The starting design is an 88-residue minibinder set against bacterial ribonuclease H.

Target: MRFEAYCDGACSGNPGPGAAACVLLAYEGNTLIKEKELVSPVEPKSTNQRQELIGAIMILESLTRPGIDIIIYSDSKYVIDGITSWVKGWKRNNWVNSQKQPVANKELWVRLDELASQHKIEWRWVKGHAGNEYNERCDRLAVKAIEDFRR

Starting design: DRRRRRSEDELASELYLRQARAFQRLLREAAARSASSGSSLISREERERILREMRRRFGEEFGRFEDAFRRNLDLAARQPGYYEPIDL

Predicted starting complex, target first:
């Protein structure tokens, strides 16, 4: 059994209310056998980058066993480049950037890295708003949560 | 103190994150108890238990975000599956 997941974050204003959503897919061979949508608690004052990270974290926190084989798709180059490249350097440098300041969103990055180490993950970037059904569904779910939160 | 160098917004975000994680765990536990009794809905009693536990754990800090968590609880009541982990 293998898994694929999509995540996206949204924020109404920057800063403003933000939420993340993901769609998780379980395959047996090429057959989709299970599909699940998750939506994070809406954060009243957030940012797009923060919610993009929370989306990836939510996927991994939803997995009930370690060692899962999963492909994770995100339209956030921030998330993709961070987890596949920048985190390695940040860990060596005790989470301090080249300007001698703590890395922005450090707590989220530490958590994402910790979770990611528990699974066999392939990270893939997808172009946002370009017709990918699952990526667009994540966007709609996050936006709807924010709209319902404001009411 | 190095904490005095962080912005108020960054500090508020960290406080909210800690509470949001506790909130999600409480929701998952409540959903599991509901499923064990044959219900897919989070009862009013379970919702109040979550709020009481949040107040107990975070005290005055929860008061700052309580309205936000009440609104999130109303959303969860409509779609409780959104907060449950994938059963593998």
């Amino acid at each position: 059994m293998r898994f694929e997941a999509y995540c996206d974050g949204a924020c109404s204003g920057n800063p403003g209310p933000g939420a993340a959503a993901c769609v998780l897919l379980a395959y047996e061979g090429n057959t989709l056998i299970k599909e699940k949508e998750l939506v994070s608690p809406v954060e009243p004052k957030s940012t797009n980058q923060r919610q993009e990270l929370i989306g990836a974290i939510m996927i991994l926190e939803s997995l009930t066993r370690p060692g899962i084989d999963i492909i994770i798709y995100s339209d956030s180059k921030y998330v993709i480049d961070g987890i596949t490249s920048w985190v390695k350097g940040w860990k060596r440098n005790n989470w301090v950037n080249s300007q001698k300041q703590p890395v922005a969103n450090k707590e989220l990055w530490v958590r994402l890295d910790e979770l990611a180490s528990q699974h066999k993950i392939e990270w893939r970037w997808v172009k946002g708003h370009a017709g990918n059904e699952y990526n667009e569904r994540c966007d709609r779910l996050a936006v709807k949560a924010i709209e319902d939160f404001r009411r | 103190d190095r904490r005095r160098r962080r912005s108020e917004d960054e500090l508020a975000s960290e406080l909210y994150l800690r509470q949001a994680r506790a909130f999600q765990r409480l929701l998952r536990e409540a959903a599991a108890r509901s499923a064990s009794s044959g219900s897919s809905l989070i009862s009013r009693e379970e919702r109040e238990r979550i709020l009481r536990e949040m107040r107990r754990r975070f005290g005055e800090e929860f008061g700052r975000f309580e309205d936000a968590f009440r609104r999130n609880l109303d959303l969860a009541a409509r779609q409780p599956g959104y907060y449950e982990p994938i059963d593998l």

Every structure and effect described here is computed rather than measured.

The binder's first and third helices meet the target's P41–P44 loop. The first also reaches target K45, R50, E61 and E107, while the third rests on D148 and F149. The binder's tail runs past target K36, E37 and V39. Each variant is built on the incumbent, the best design so far, and all substitutions are in the binder.

Does Y16W favour or disfavour binding?

Prediction: It strongly favours binding and becomes the incumbent. In the first helix, tyrosine touches target E43 and P44 and hydrogen-bonds to the V42 backbone. Tryptophan gives up that bond but covers P41 through P44, so its broader ring probably suits this proline-rich loop.

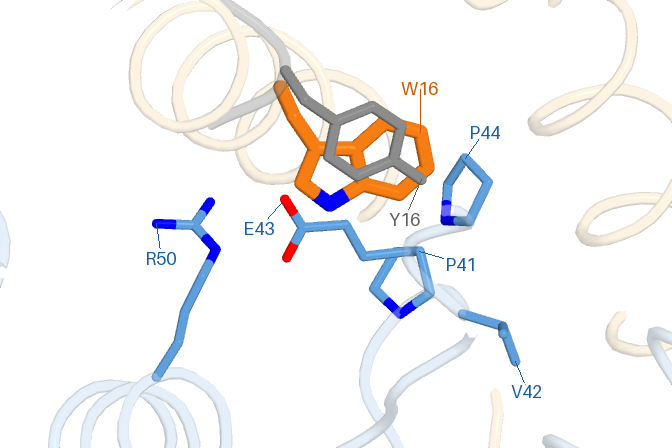
Y16W beside target P41–P44 and R50, with the old side chain gray, the new one orange and target residues blue. These views use one predicted model apiece and draw its polar contacts as dashes; the discussion ignores those that don't recur across predictions.

Does combining R21E with R71W damage binding?

Prediction: It does, severely. On the first helix, position 21 trades a salt bridge with target E61 for one with R111, and now sits near E61's like charge. On the third, W71 adds packing but loses arginine's hydrogen bond to the target's F149 backbone. The separate effects are unresolved.

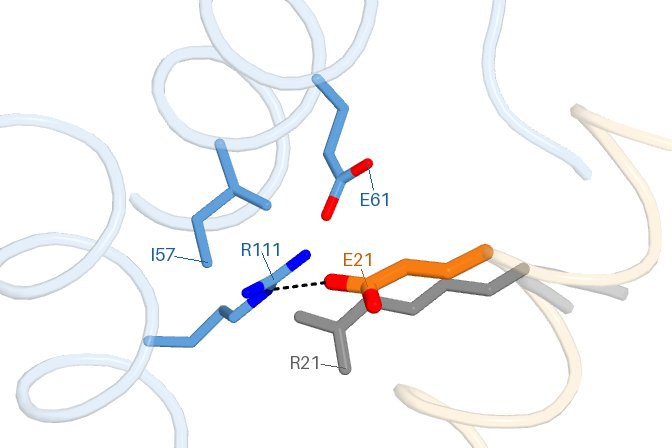
R21E near target I57, E61 and R111.

Should W16M with Y82M be considered a gain-of-binding variant?

Prediction: No, it loses a great deal of binding. The rings against the target's P41–P44 loop and V39 both give way to flexible methionines. No reliable placement emerges, so the new contacts cannot be read.

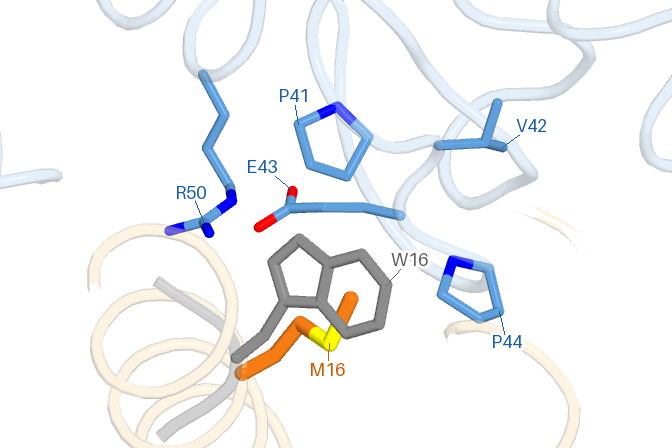
W16M by target P41–P44 and R50.

Does R71Y tend to improve or spoil binding?

Prediction: It spoils it badly. Tyrosine hydrogen-bonds to the backbone of both target D148 and F149, yet binder N72 and L75 lose their packing on F149. The ring may unsettle its neighbours at this helix end.

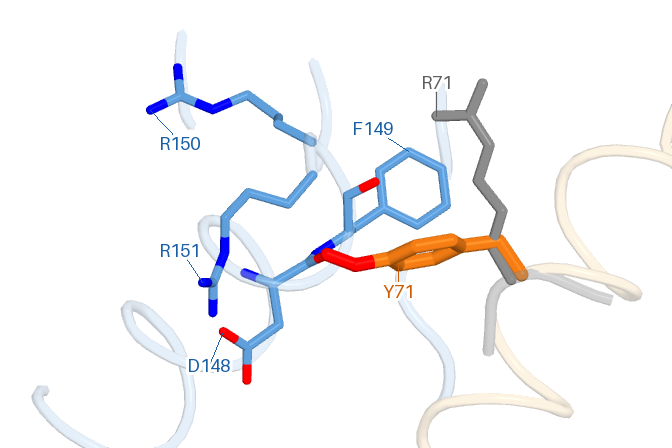
R71Y alongside target D148, F149, R150 and R151.

Does D9L with R21N give the target a stronger partner than the incumbent?

Prediction: No, a weaker one. L9 in the first helix loses aspartate's salt bridge to target K45, and the short N21 only grazes E61. Lost charge pairing may matter, but neither substitution is isolated.

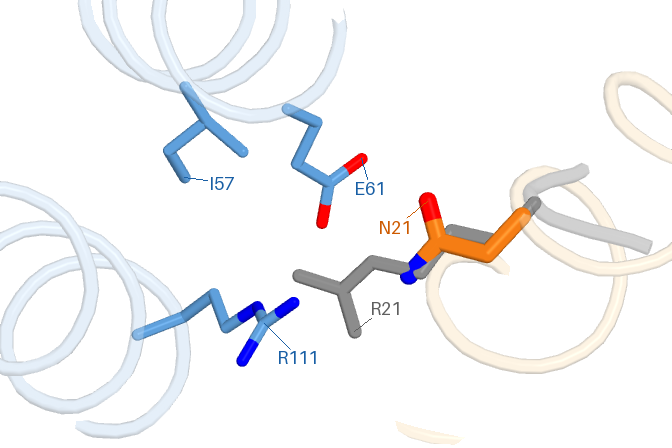
R21N with target I57, E61 and R111.

Does D9N with N72V improve complementarity at the interface?

Prediction: No, binding worsens sharply. The bridge to target K45 goes, and the binder shifts. In the third helix, N72 packs on target P41, V42 and F149 and hydrogen-bonds to the V42 backbone. Valine, whose side chain cannot make that bond, keeps only P41.

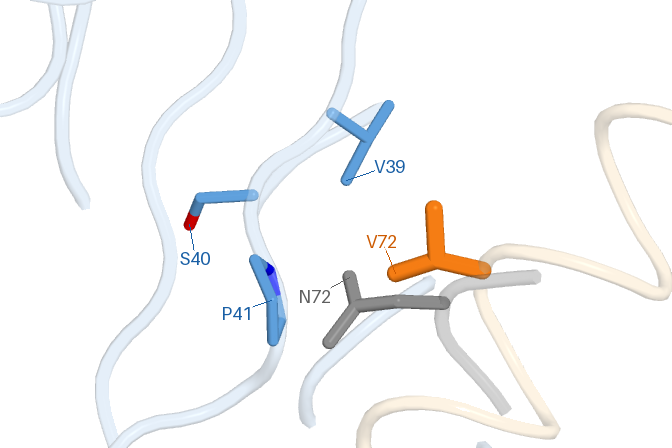
N72V near target V39, S40 and P41, with the old binder laid onto the new pose.

Is binding favoured or disfavoured by E14K?

Prediction: Neither, and the incumbent stays. Lysine removes a like-charge pairing between the first helix and target E107 and keeps the packing there, but forms no salt bridge. The apparent repulsion seems to cost little.

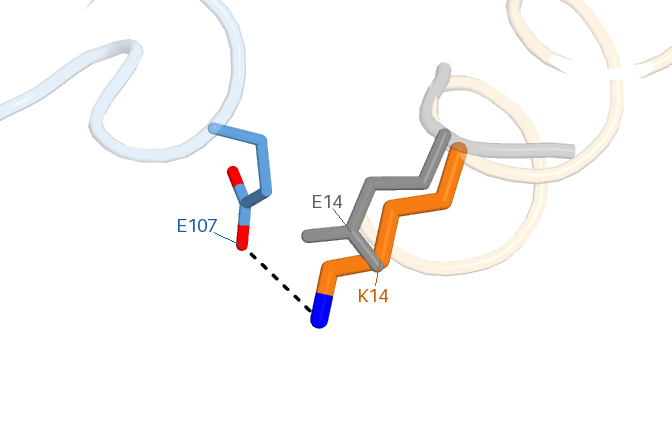
E14K next to target E107.

Do Q24E and N72Q together damage binding?

Prediction: They do; binding suffers greatly. E24 in the first helix leaves target P41 and only brushes M58. The longer Q72 bonds to the target backbone at V39 instead of V42 and loses F149, as does binder L75. Asparagine's reach may matter, though Q24E could contribute.

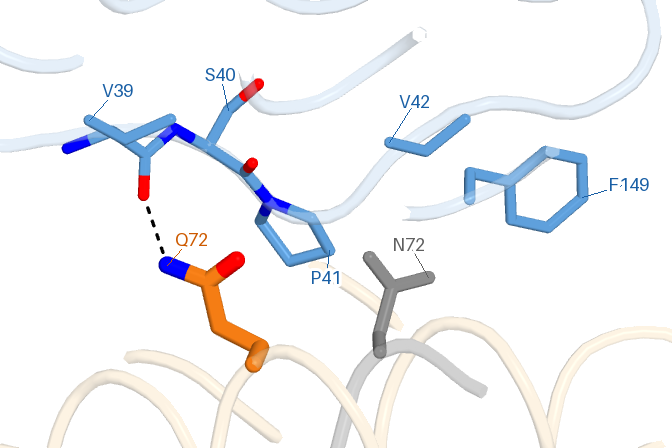
N72Q among target V39, S40, P41, V42 and F149.

Does R5D with Y82F count as a gain-of-binding variant?

Prediction: No, binding is about neutral, and neither is kept. Position 5, in the opening loop, makes no lasting contact either way. In the tail, F82 retains target V39 and adds L141, suggesting that tyrosine's hydroxyl is dispensable.

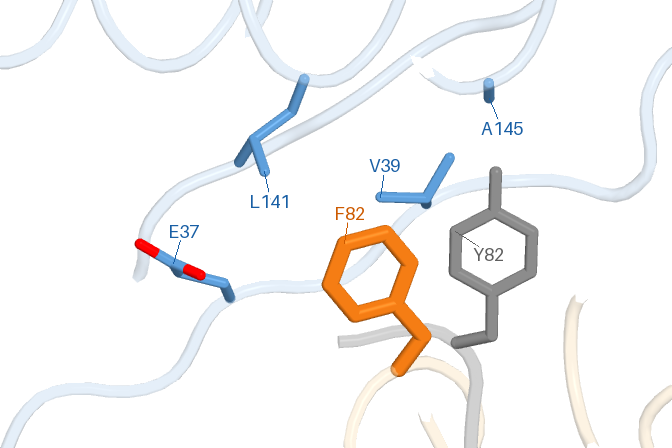
Y82F with target E37, V39, L141 and A145.

Would R71F improve or spoil binding?

Prediction: It tends to spoil it. Phenylalanine packs on target V42, D148 and F149 but loses the backbone hydrogen bond. Since tyrosine keeps that bond and also fares poorly, a likelier explanation is shared by all three aromatics: binder N72 loses contact with F149.

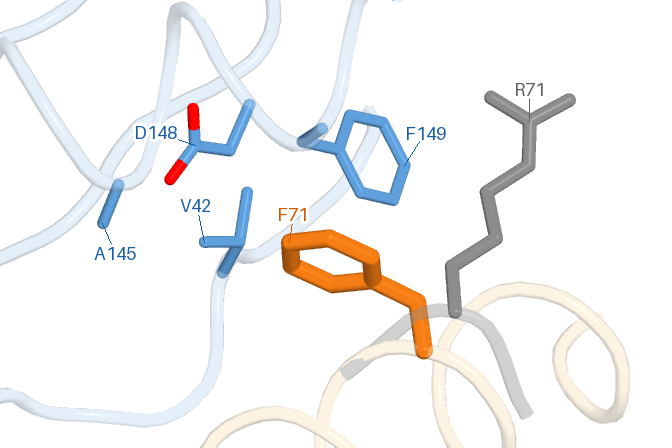
R71F against target V42, A145, D148 and F149.

Does R21H offer the target a stronger partner?

Prediction: No, a roughly equivalent one, so R21 stays. Histidine only skims target E61 and R111. Losing arginine's attraction to the first may be offset by relieving its repulsion from the second.

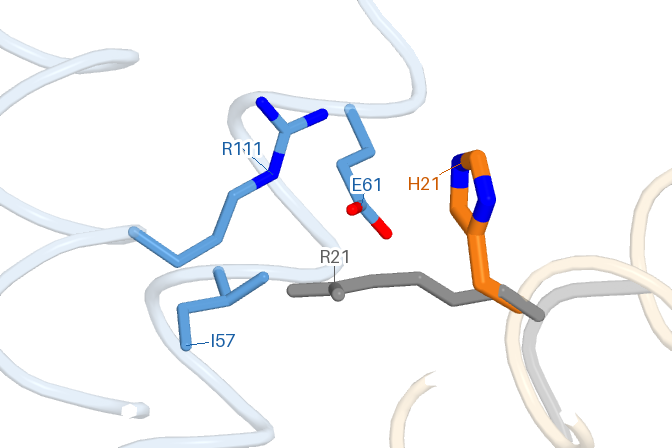
R21H near target I57, E61 and R111.

Does Q24R improve complementarity?

Prediction: No, binding is essentially unchanged, and Q24 stays. Arginine keeps the packing on target P41 and adds a salt bridge to E61. The contacts do not explain why this brings no gain.

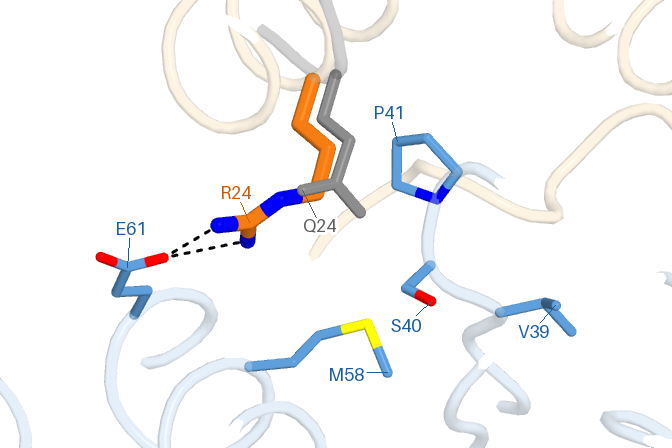
Q24R beside target V39, S40, P41, M58 and E61.

Do Y82L and E84G together favour or disfavour binding?

Prediction: They favour it, and both pass into the new incumbent. Where tyrosine leans on target V39, L82 packs on E37 and forms a backbone-to-backbone hydrogen bond with V39. G84 gives up glutamate's salt bridge to target K36 and just brushes L38. A more flexible tail may settle better along this strand, but the credit belongs to the pair.

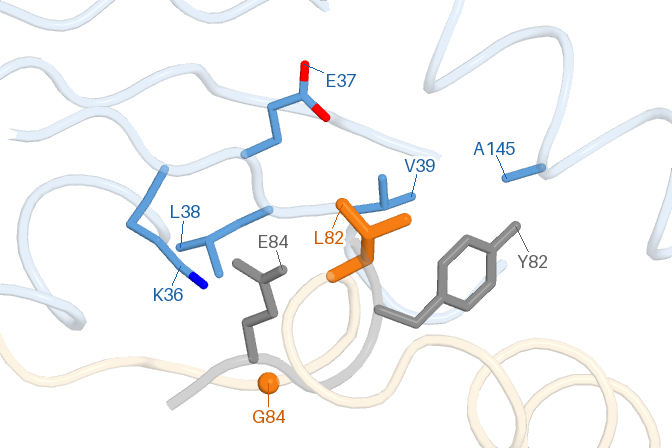
Y82L and E84G along target K36–V39, with A145.

Does I86V damage binding?

Prediction: It doesn't; binding is stable, and the incumbent stays. In the tail, isoleucine packs on target K36 and L38, whereas the smaller valine only lightly touches L24, K36 and S62. That packing seems to tolerate loosening.

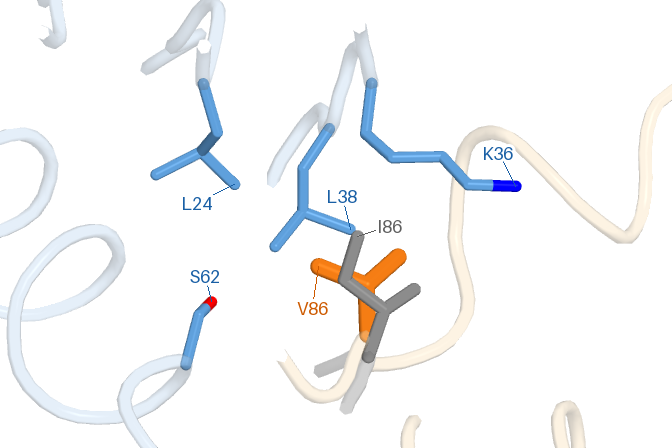
I86V near target L24, K36, L38 and S62.

Is W16E with L82I a gain-of-binding variant?

Prediction: No, it loses binding heavily, and no dependable pose is found. A charged side chain replaces the ring on the target's P41–P44 loop, while a β-branched one enters beside V39. Losing tryptophan is a plausible cause, although position 82 also changes, as it does alongside W16M.

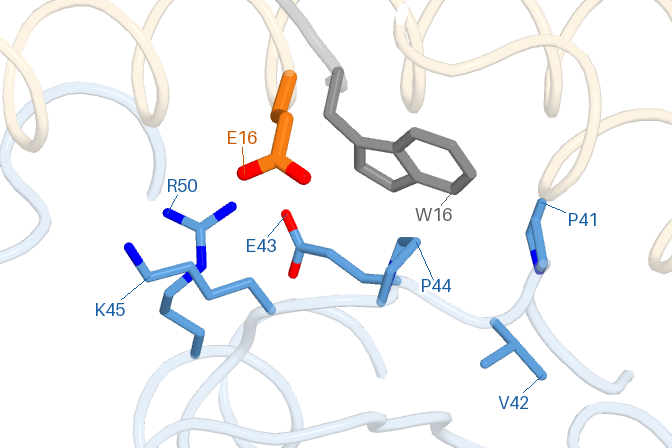
W16E by target P41–K45 and R50.

Does S13A with I86V tend to improve or spoil binding?

Prediction: It seems to do neither, and is not kept. Position 13, in the first helix, hydrogen-bonds to target R50 through its backbone, which alanine does equally well. Here V86 retains packing on target K36 and L38.

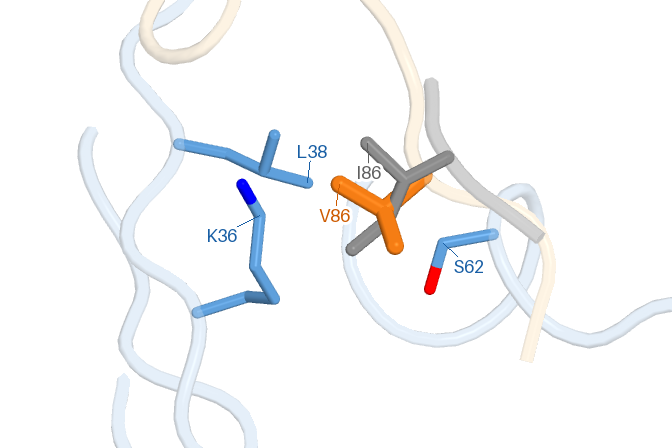
I86V with target K36, L38 and S62.

The best design overall carries Y16W, Y82L and E84G. It is predicted to bind far better than the start, with a confidently modelled interface.

Final design: DRRRRRSEDELASELWLRQARAFQRLLREAAARSASSGSSLISREERERILREMRRRFGEEFGRFEDAFRRNLDLAARQPGLYGPIDL

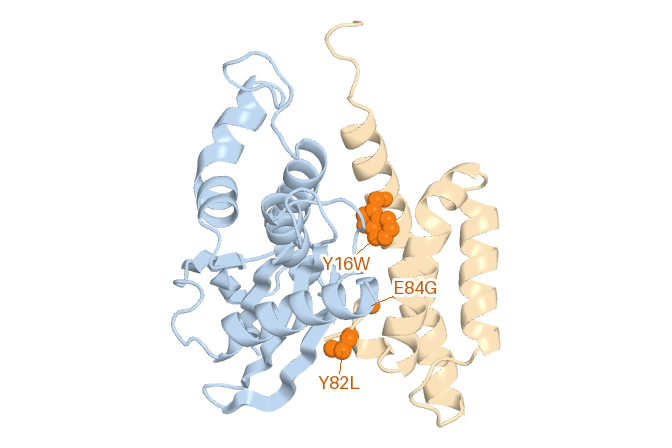
The whole final complex, with the target pale blue, the binder pale orange and side chains that differ from the start as orange spheres.

For this target, the predictions favour a broad aromatic at binder position 16, with tryptophan covering the target's P41–P44 loop. They favour keeping binder R71 and N72, which together with L75 hold the target's F149 while N72 bonds to the V42 backbone. In the tail, they favour L82 paired with G84, allowing a backbone bond to target V39.

Binder positions 5, 13, 14, 21, 24 and 86 each accept at least one alternative with little predicted change, and an extra salt bridge need not help. Aromatics at 71 are best avoided. Replacing W16, N72 or D9, the partner of target K45, also looks risky, although that evidence comes only from paired substitutions.